Client: The target is the tol-pal system protein YbgF: MPVTDEKAAYQAGLDLILSGRLDEGMARMQALLDQHPSGAYAANAEYWLGEALSSQGRNEEALKHFRNVEARYPKHHKNADALLRTGMILRQQGDAAGAGKAFRQVVQRFPASAAAAIIRKKGLVQP

The starting binder is: MKTDRKVLREYLDNDGGVLTLDELREMFEEAVRRHRHITDPSKYTIRFIMENGKLRVIIVPINQ

Folding the sequences together gives this model.
């Protein structure tokens, strides 16, 4: 499937998620991953599956998808976002050590990322 | 009320920022509170803009 068709499918799935139609958007993102597991939007789709699940309160499933961003797309910039979200979920669960580890990884591995800037601004790691 | 998401998609897909769905919902709720005077929402659209480096939600008449 050409990259432009993959982009359109990704945008349709993202629009569904952003509008609150989470189950429909997640189905679209999963179909995108099934059809284009190494495509230009695969890491983005994996990330949004995690974020949609987190929005539904399904935190363990969300964490699994955020870990898949690292496992399957280790150099993709969405890892900064996935690690930030992992740290936020772990902190919410009372796992301060795990949260701190995730936040430090963002700053160390993706220092110029928007996620790293958020971490520094909110004081989530020591300078 | 219709929503124009072009700016939001570019923000999220590029290195512009990280936004949770809860934060997005809060932005929508704040915009709605600012525009409680609207009596016919079918005549308005929700739009995202970048203002001073920050993503904001605005509600404008459809023909703007």
């Amino acid at each position: 499937m050409p990259v432009t068709d993959e982009k359109a499918a990704y945008q349709a799935g993202l629009d569904l998620i952003l509008s609150g139609r989470l189950d429909e958007g997640m189905a679209r993102m999963q179909a995108l991953l099934d059809q284009h597991p190494s495509g230009a939007y695969a890491a983005n789709a994996e990330y949004w599956l995690g974020e949609a699940l987190s929005s539904q309160g399904r935190n363990e499933e969300a964490l699994k998808h955020f870990r898949n961003v690292e496992a399957r797309y280790p150099k993709h910039h969405k890892n900064a976002d996935a690690l930030l979200r992992t740290g936020m979920i772990l902190r919410q669960q009372g796992d301060a050590a795990g949260a701190g580890k995730a936040f430090r990884q963002v700053v160390q591995r993706f220092p110029a990322s928007a996620a790293a800037a958020i971490i520094r601004k909110k004081g989530l790691v020591q300078p | 009320m219709k929503t124009d998401r072009k700016v939001l998609r570019e923000y999220l897909d590029n290195d512009g920022g990280v936004l949770t769905l809860d934060e997005l919902r809060e932005m929508f709720e704040e915009a709605v509170r600012r525009h409680r005077h609207i009596t016919d929402p079918s005549k308005y659209t929700i739009r995202f803009i970048m203002e001073n480096g920050k993503l904001r939600v605005i509600i404008v008449p459809i023909n703007q």

Consultant: All structures and binding changes here are predictions, not measurements.

Client: R9, in the binder's first helix, lies against target Q11, L14 and D15, forming a salt bridge with that aspartate. Does R9->N strengthen or weaken the complex?

Consultant: It is predicted to weaken it. No reliable bound arrangement emerges, but short, neutral asparagine presumably cannot replace arginine's reach or charge.

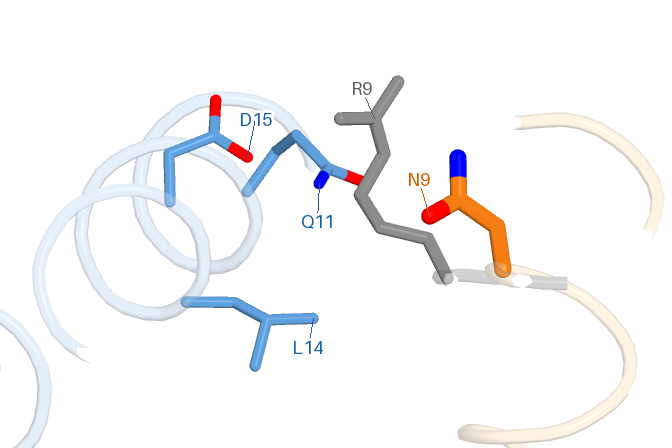
R9->N beside target Q11, L14 and D15, with the old side chain gray, the new one orange and target residues blue. In every panel, a dashed line is a polar contact in that particular model; a bond that most other predictions lack is treated as absent in the text.

Client: Binder D13, in the same helix, rests on target Y10 and hydrogen-bonds to it. Does D13->H make the association less stable?

Consultant: Yes, the modelled association is less stable. Histidine only grazes target Y41, and binder L12 loses its backbone hydrogen bond to target K78. The ring seems a poor substitute for the carboxylate as Y10's partner.

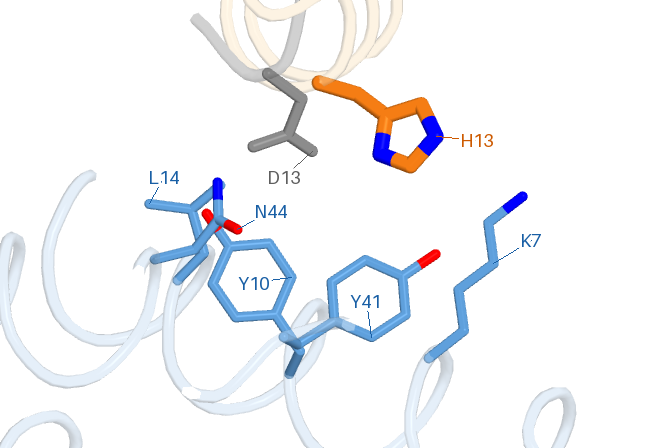
D13->H with target Y10, Y41 and N44.

Client: L21, in the binder's second helix, contacts target I17, E51 and S55, with a backbone hydrogen bond to E51. How does the L21->N mutant fare against the starting design?

Consultant: It is predicted to fare far worse. Its placement is uncertain, but polar asparagine probably cannot supply leucine's nonpolar packing.

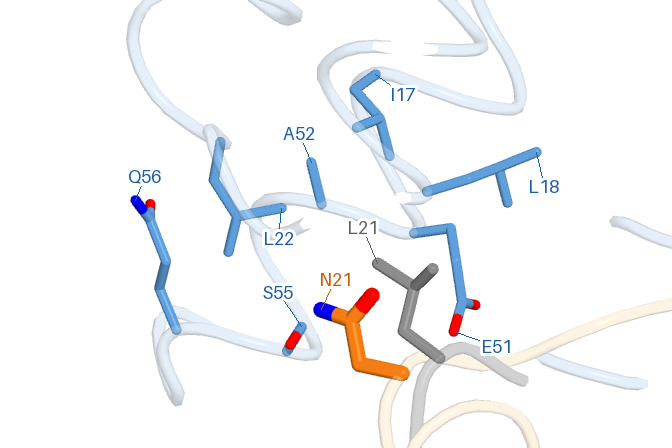
L21->N overlaid on the earlier design's pose, with target I17, E51 and S55.

Client: Binder L24, also in the second helix, leans on target L18. How's binding affected by L24->F?

Consultant: Negatively, by prediction, and without a dependable pose. The aromatic ring may be too bulky beside that leucine.

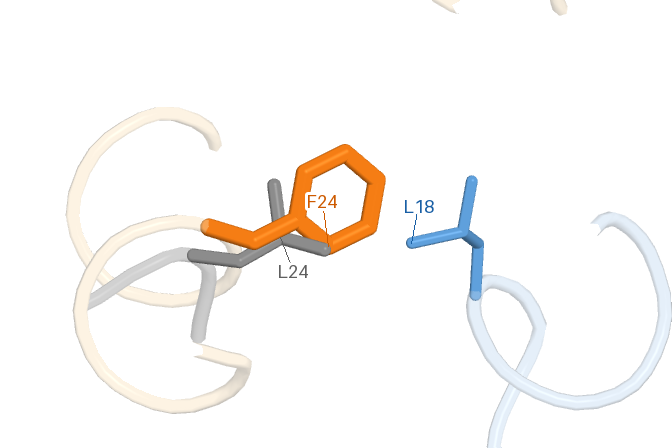
L24->F with target L18.

Client: R5, in the binder's first helix, touches target L18 and S19. Is R5->Y expected to enhance or reduce affinity?

Consultant: It is expected to enhance it, so this mutant becomes the working design. Tyrosine keeps both contacts and adds target D15, perhaps because its flat ring covers that helix better. Elsewhere, binder D13 gains a hydrogen bond to target N44, while binder V18 loses contact with target D81.

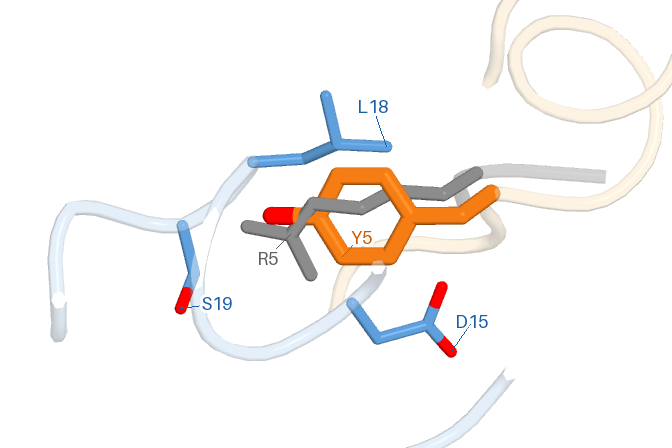
R5->Y with target D15, L18 and S19.

Client: L12, in the binder's first helix, sits against target L18 and W48, its backbone hydrogen-bonded to K78. Would leaving L12->F off the panel mean missing a better binder?

Consultant: No, predicted binding declines sharply. Phenylalanine still meets L18 and W48, but the K78 bond disappears, and binder D15 hydrogen-bonds to target A114's backbone while nearing the like-charged target D81. The larger side chain may shift how the binder sits.

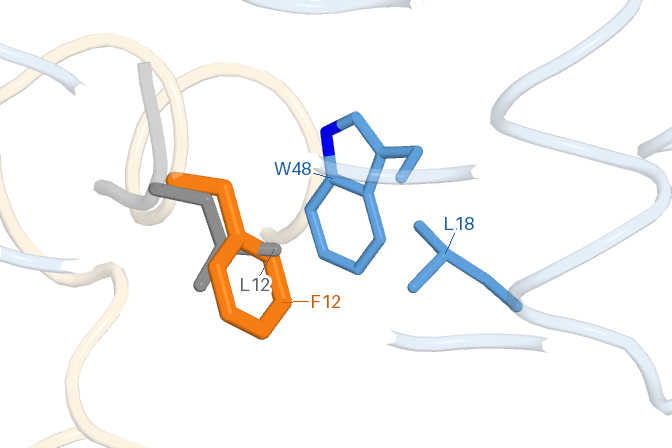
L12->F with target L18 and W48.

Client: Binder L21 now touches target L18 as well as I17, E51 and S55. Does L21->A strengthen or weaken the complex?

Consultant: It greatly weakens the predicted complex, leaving no trustworthy pose. Together with the asparagine result, this suggests the site needs a sizeable hydrophobic side chain.

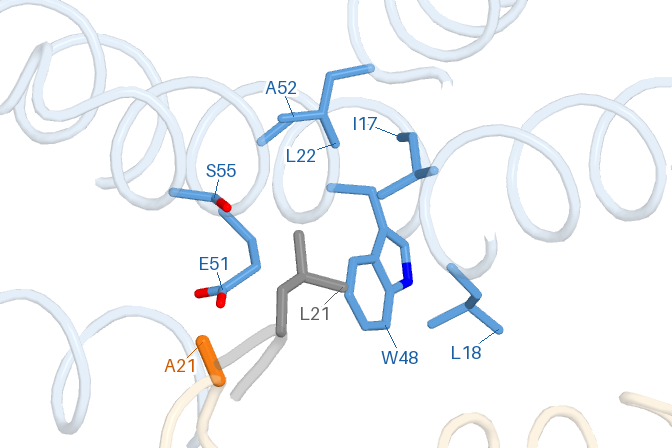
L21->A with target I17, L18, E51 and S55.

Client: Back to binder L24, resting on target L18. Does L24->I make the association less stable?

Consultant: No, the computed association becomes more stable, and the edit joins R5->Y in the working design. Isoleucine only brushes L18, but binder D15 now contacts target S113 and hydrogen-bonds to A114's backbone, despite approaching target D81. Reshaping the side chain without phenylalanine's bulk may let the binder's loop settle better.

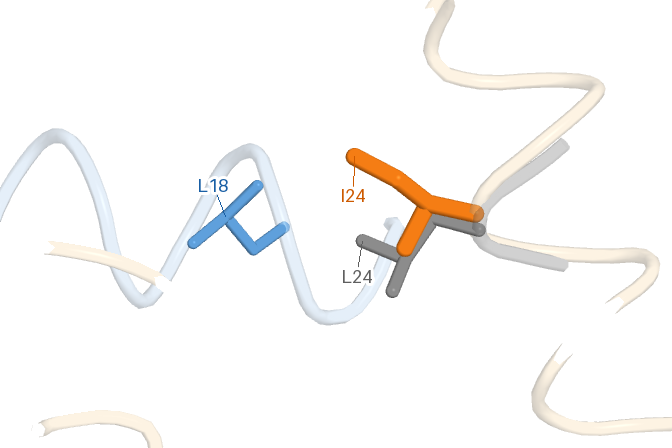
L24->I with target L18.

Client: Binder D13 now hydrogen-bonds to target Y10 and N44, with a backbone bond to H77. How does D13->M fare against the working design?

Consultant: Far worse, the prediction says. No convincing pose emerges, but methionine is unlikely to replace the carboxylate's hydrogen bonds.

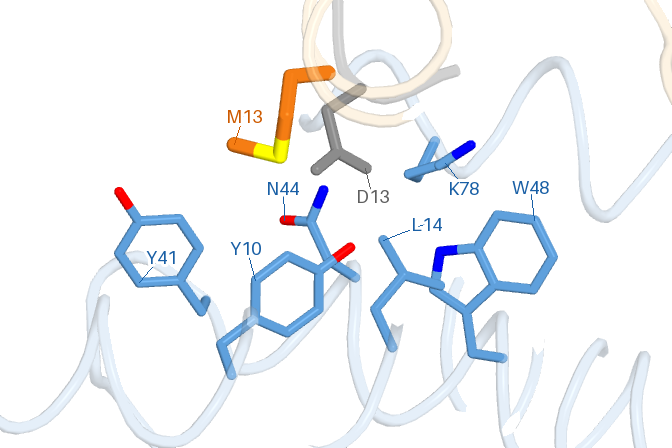
D13->M overlaid on the earlier design's pose, with target Y10, N44 and K78.

Client: And how's binding affected by D13->K, replacing that same partner of target Y10, N44 and H77?

Consultant: Very negatively, as modelled. Lysine merely skims target Y41 and H77. It cannot accept hydrogen bonds as aspartate does, and its positive charge may be unwelcome near target K78.

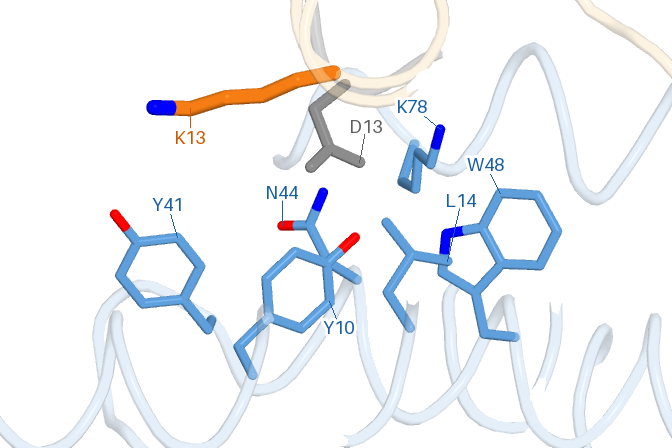
D13->K with target Y10, Y41, N44 and K78.

Client: Binder Y5 covers target D15, L18 and S19. Is Y5->K expected to raise or lower affinity?

Consultant: It is expected to lower it. Lysine touches target D15 and L18 and hydrogen-bonds to S19, while the binder's own D15 loses contact with target S113. With both lysine and arginine trailing tyrosine, a ring seems more useful here than a positive charge.

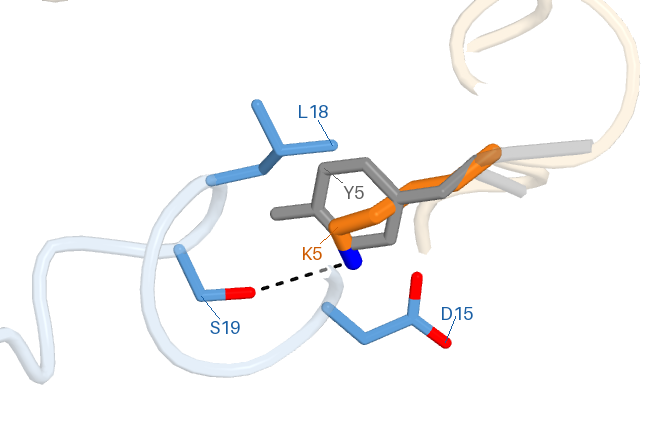
Y5->K with target D15, L18 and S19.

Client: The binder's loop residue D15 touches target S113, hydrogen-bonds to A114's backbone and lies near the like-charged D81. If I skip D15->F, would I miss a better binder?

Consultant: No, predicted binding falls steeply. Phenylalanine rests on target A114 without that hydrogen bond. Binder G17 gains a backbone bond to target D81, and binder V18 trades D81 for A114, but binder D13 loses its bonds to target N44 and H77. The polar network apparently matters more than relieving charge repulsion.

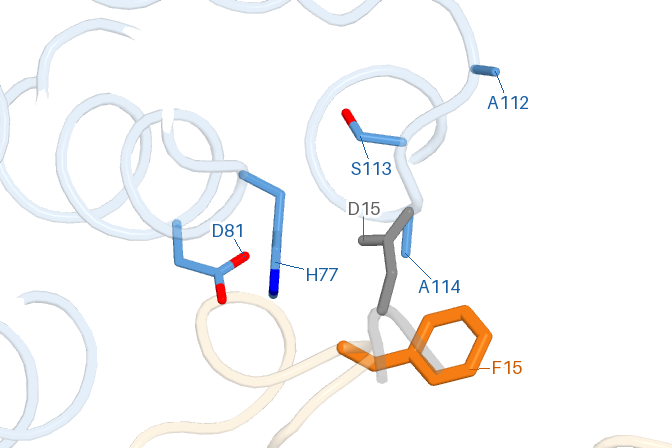
Binder D15->F with target D81, S113 and A114.

Client: Returning to binder L12, with its contacts to target L18 and W48 and backbone bond to K78, does L12->Y strengthen or weaken the complex?

Consultant: It weakens the modelled complex greatly, although tyrosine keeps those contacts. Binder V18 and L19 gain backbone bonds to target R85, but binder D13 loses its bonds to target N44 and H77, and binder D15 its bond to target A114. As with phenylalanine, extra bulk may displace the neighbouring interface.

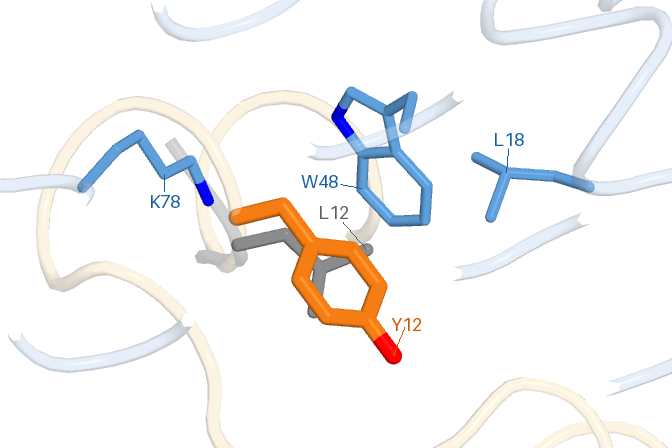
L12->Y with target L18, W48 and K78.

Client: F28, in the binder's second helix, lightly touches target L18. Does F28->K make the association less stable?

Consultant: No, it is predicted to become more stable, and the working design takes on this edit. Lysine only grazes target L18 and S19, while binder Y5 gains a hydrogen bond to L18's backbone. That may help, but lysine's own contacts don't explain the gain.

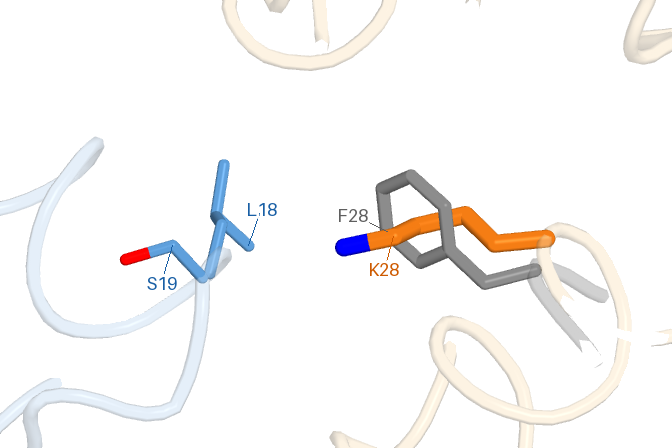
F28->K with target L18 and S19.

Client: Binder R9 still meets target Q11 and L14 and forms its salt bridge with target D15. Briefly, how does the R9->F mutant fare against the working design?

Consultant: It is computed to fare far worse, with no reliable placement. As with asparagine, losing the salt bridge is a likely cause.

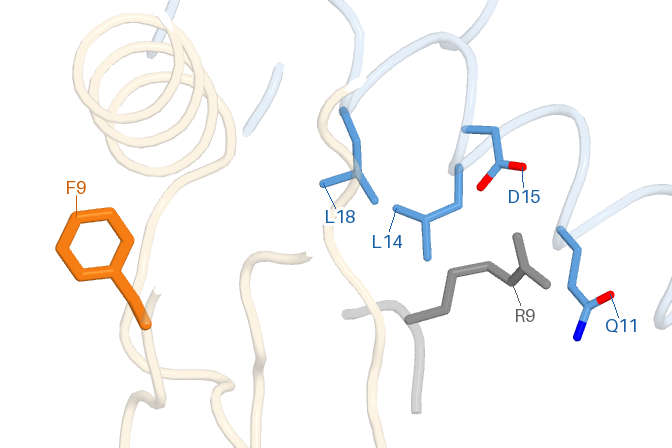
R9->F overlaid on the earlier design's pose, with target Q11, L14 and D15.

Client: L8, in the binder's first helix, nestles against target L18. How's binding affected by L8->W?

Consultant: Predicted binding suffers badly. The pose is uncertain, but tryptophan is probably too large for a spot where several binder side chains converge.

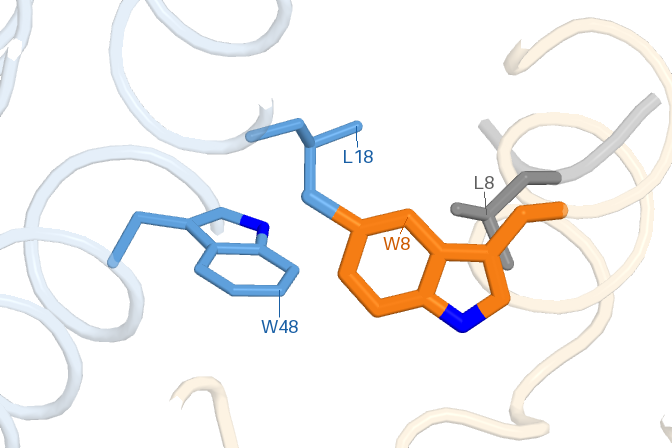
L8->W with target L18 and W48.

Client: Which design is best overall?

Consultant: The R5->Y/L24->I/F28->K mutant, which has a confidently modelled interface and is predicted to bind far better than the start: MKTDYKVLREYLDNDGGVLTLDEIREMKEEAVRRHRHITDPSKYTIRFIMENGKLRVIIVPINQ

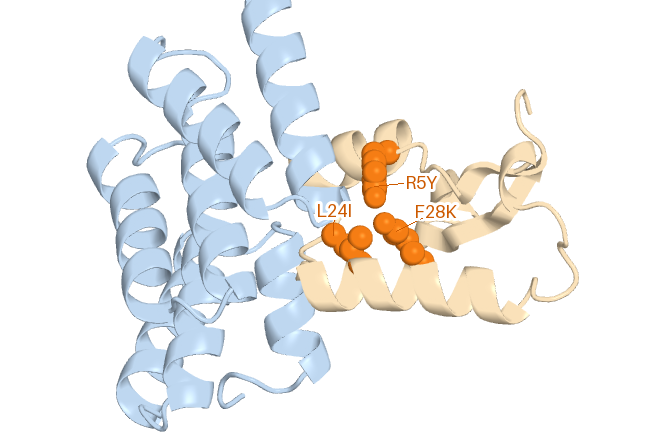
The final complex, with the target pale blue, the binder pale orange and the R5->Y/L24->I/F28->K side chains as orange spheres.

Client: So what does this target want from a binder?

Consultant: The predictions favor medium-sized aliphatic side chains around target I17, L18 and W48: leucines at binder positions 8, 12 and 21, and isoleucine at 24. They argue against aromatic rings at 8, 12 and 24, and against a small or polar residue at 21. At the edge of that patch, they prefer tyrosine to a positive residue at 5, and lysine to phenylalanine at 28.

They also favor specific polar partners: binder R9 for target D15, binder D13 for target Y10 and N44, and binder D15 for the backbone of target A114. Every replacement tried at those positions lowers predicted binding. The binder's loop residues V18 and T20 add contacts around target R85, though no mutant tests which side chains suit them best.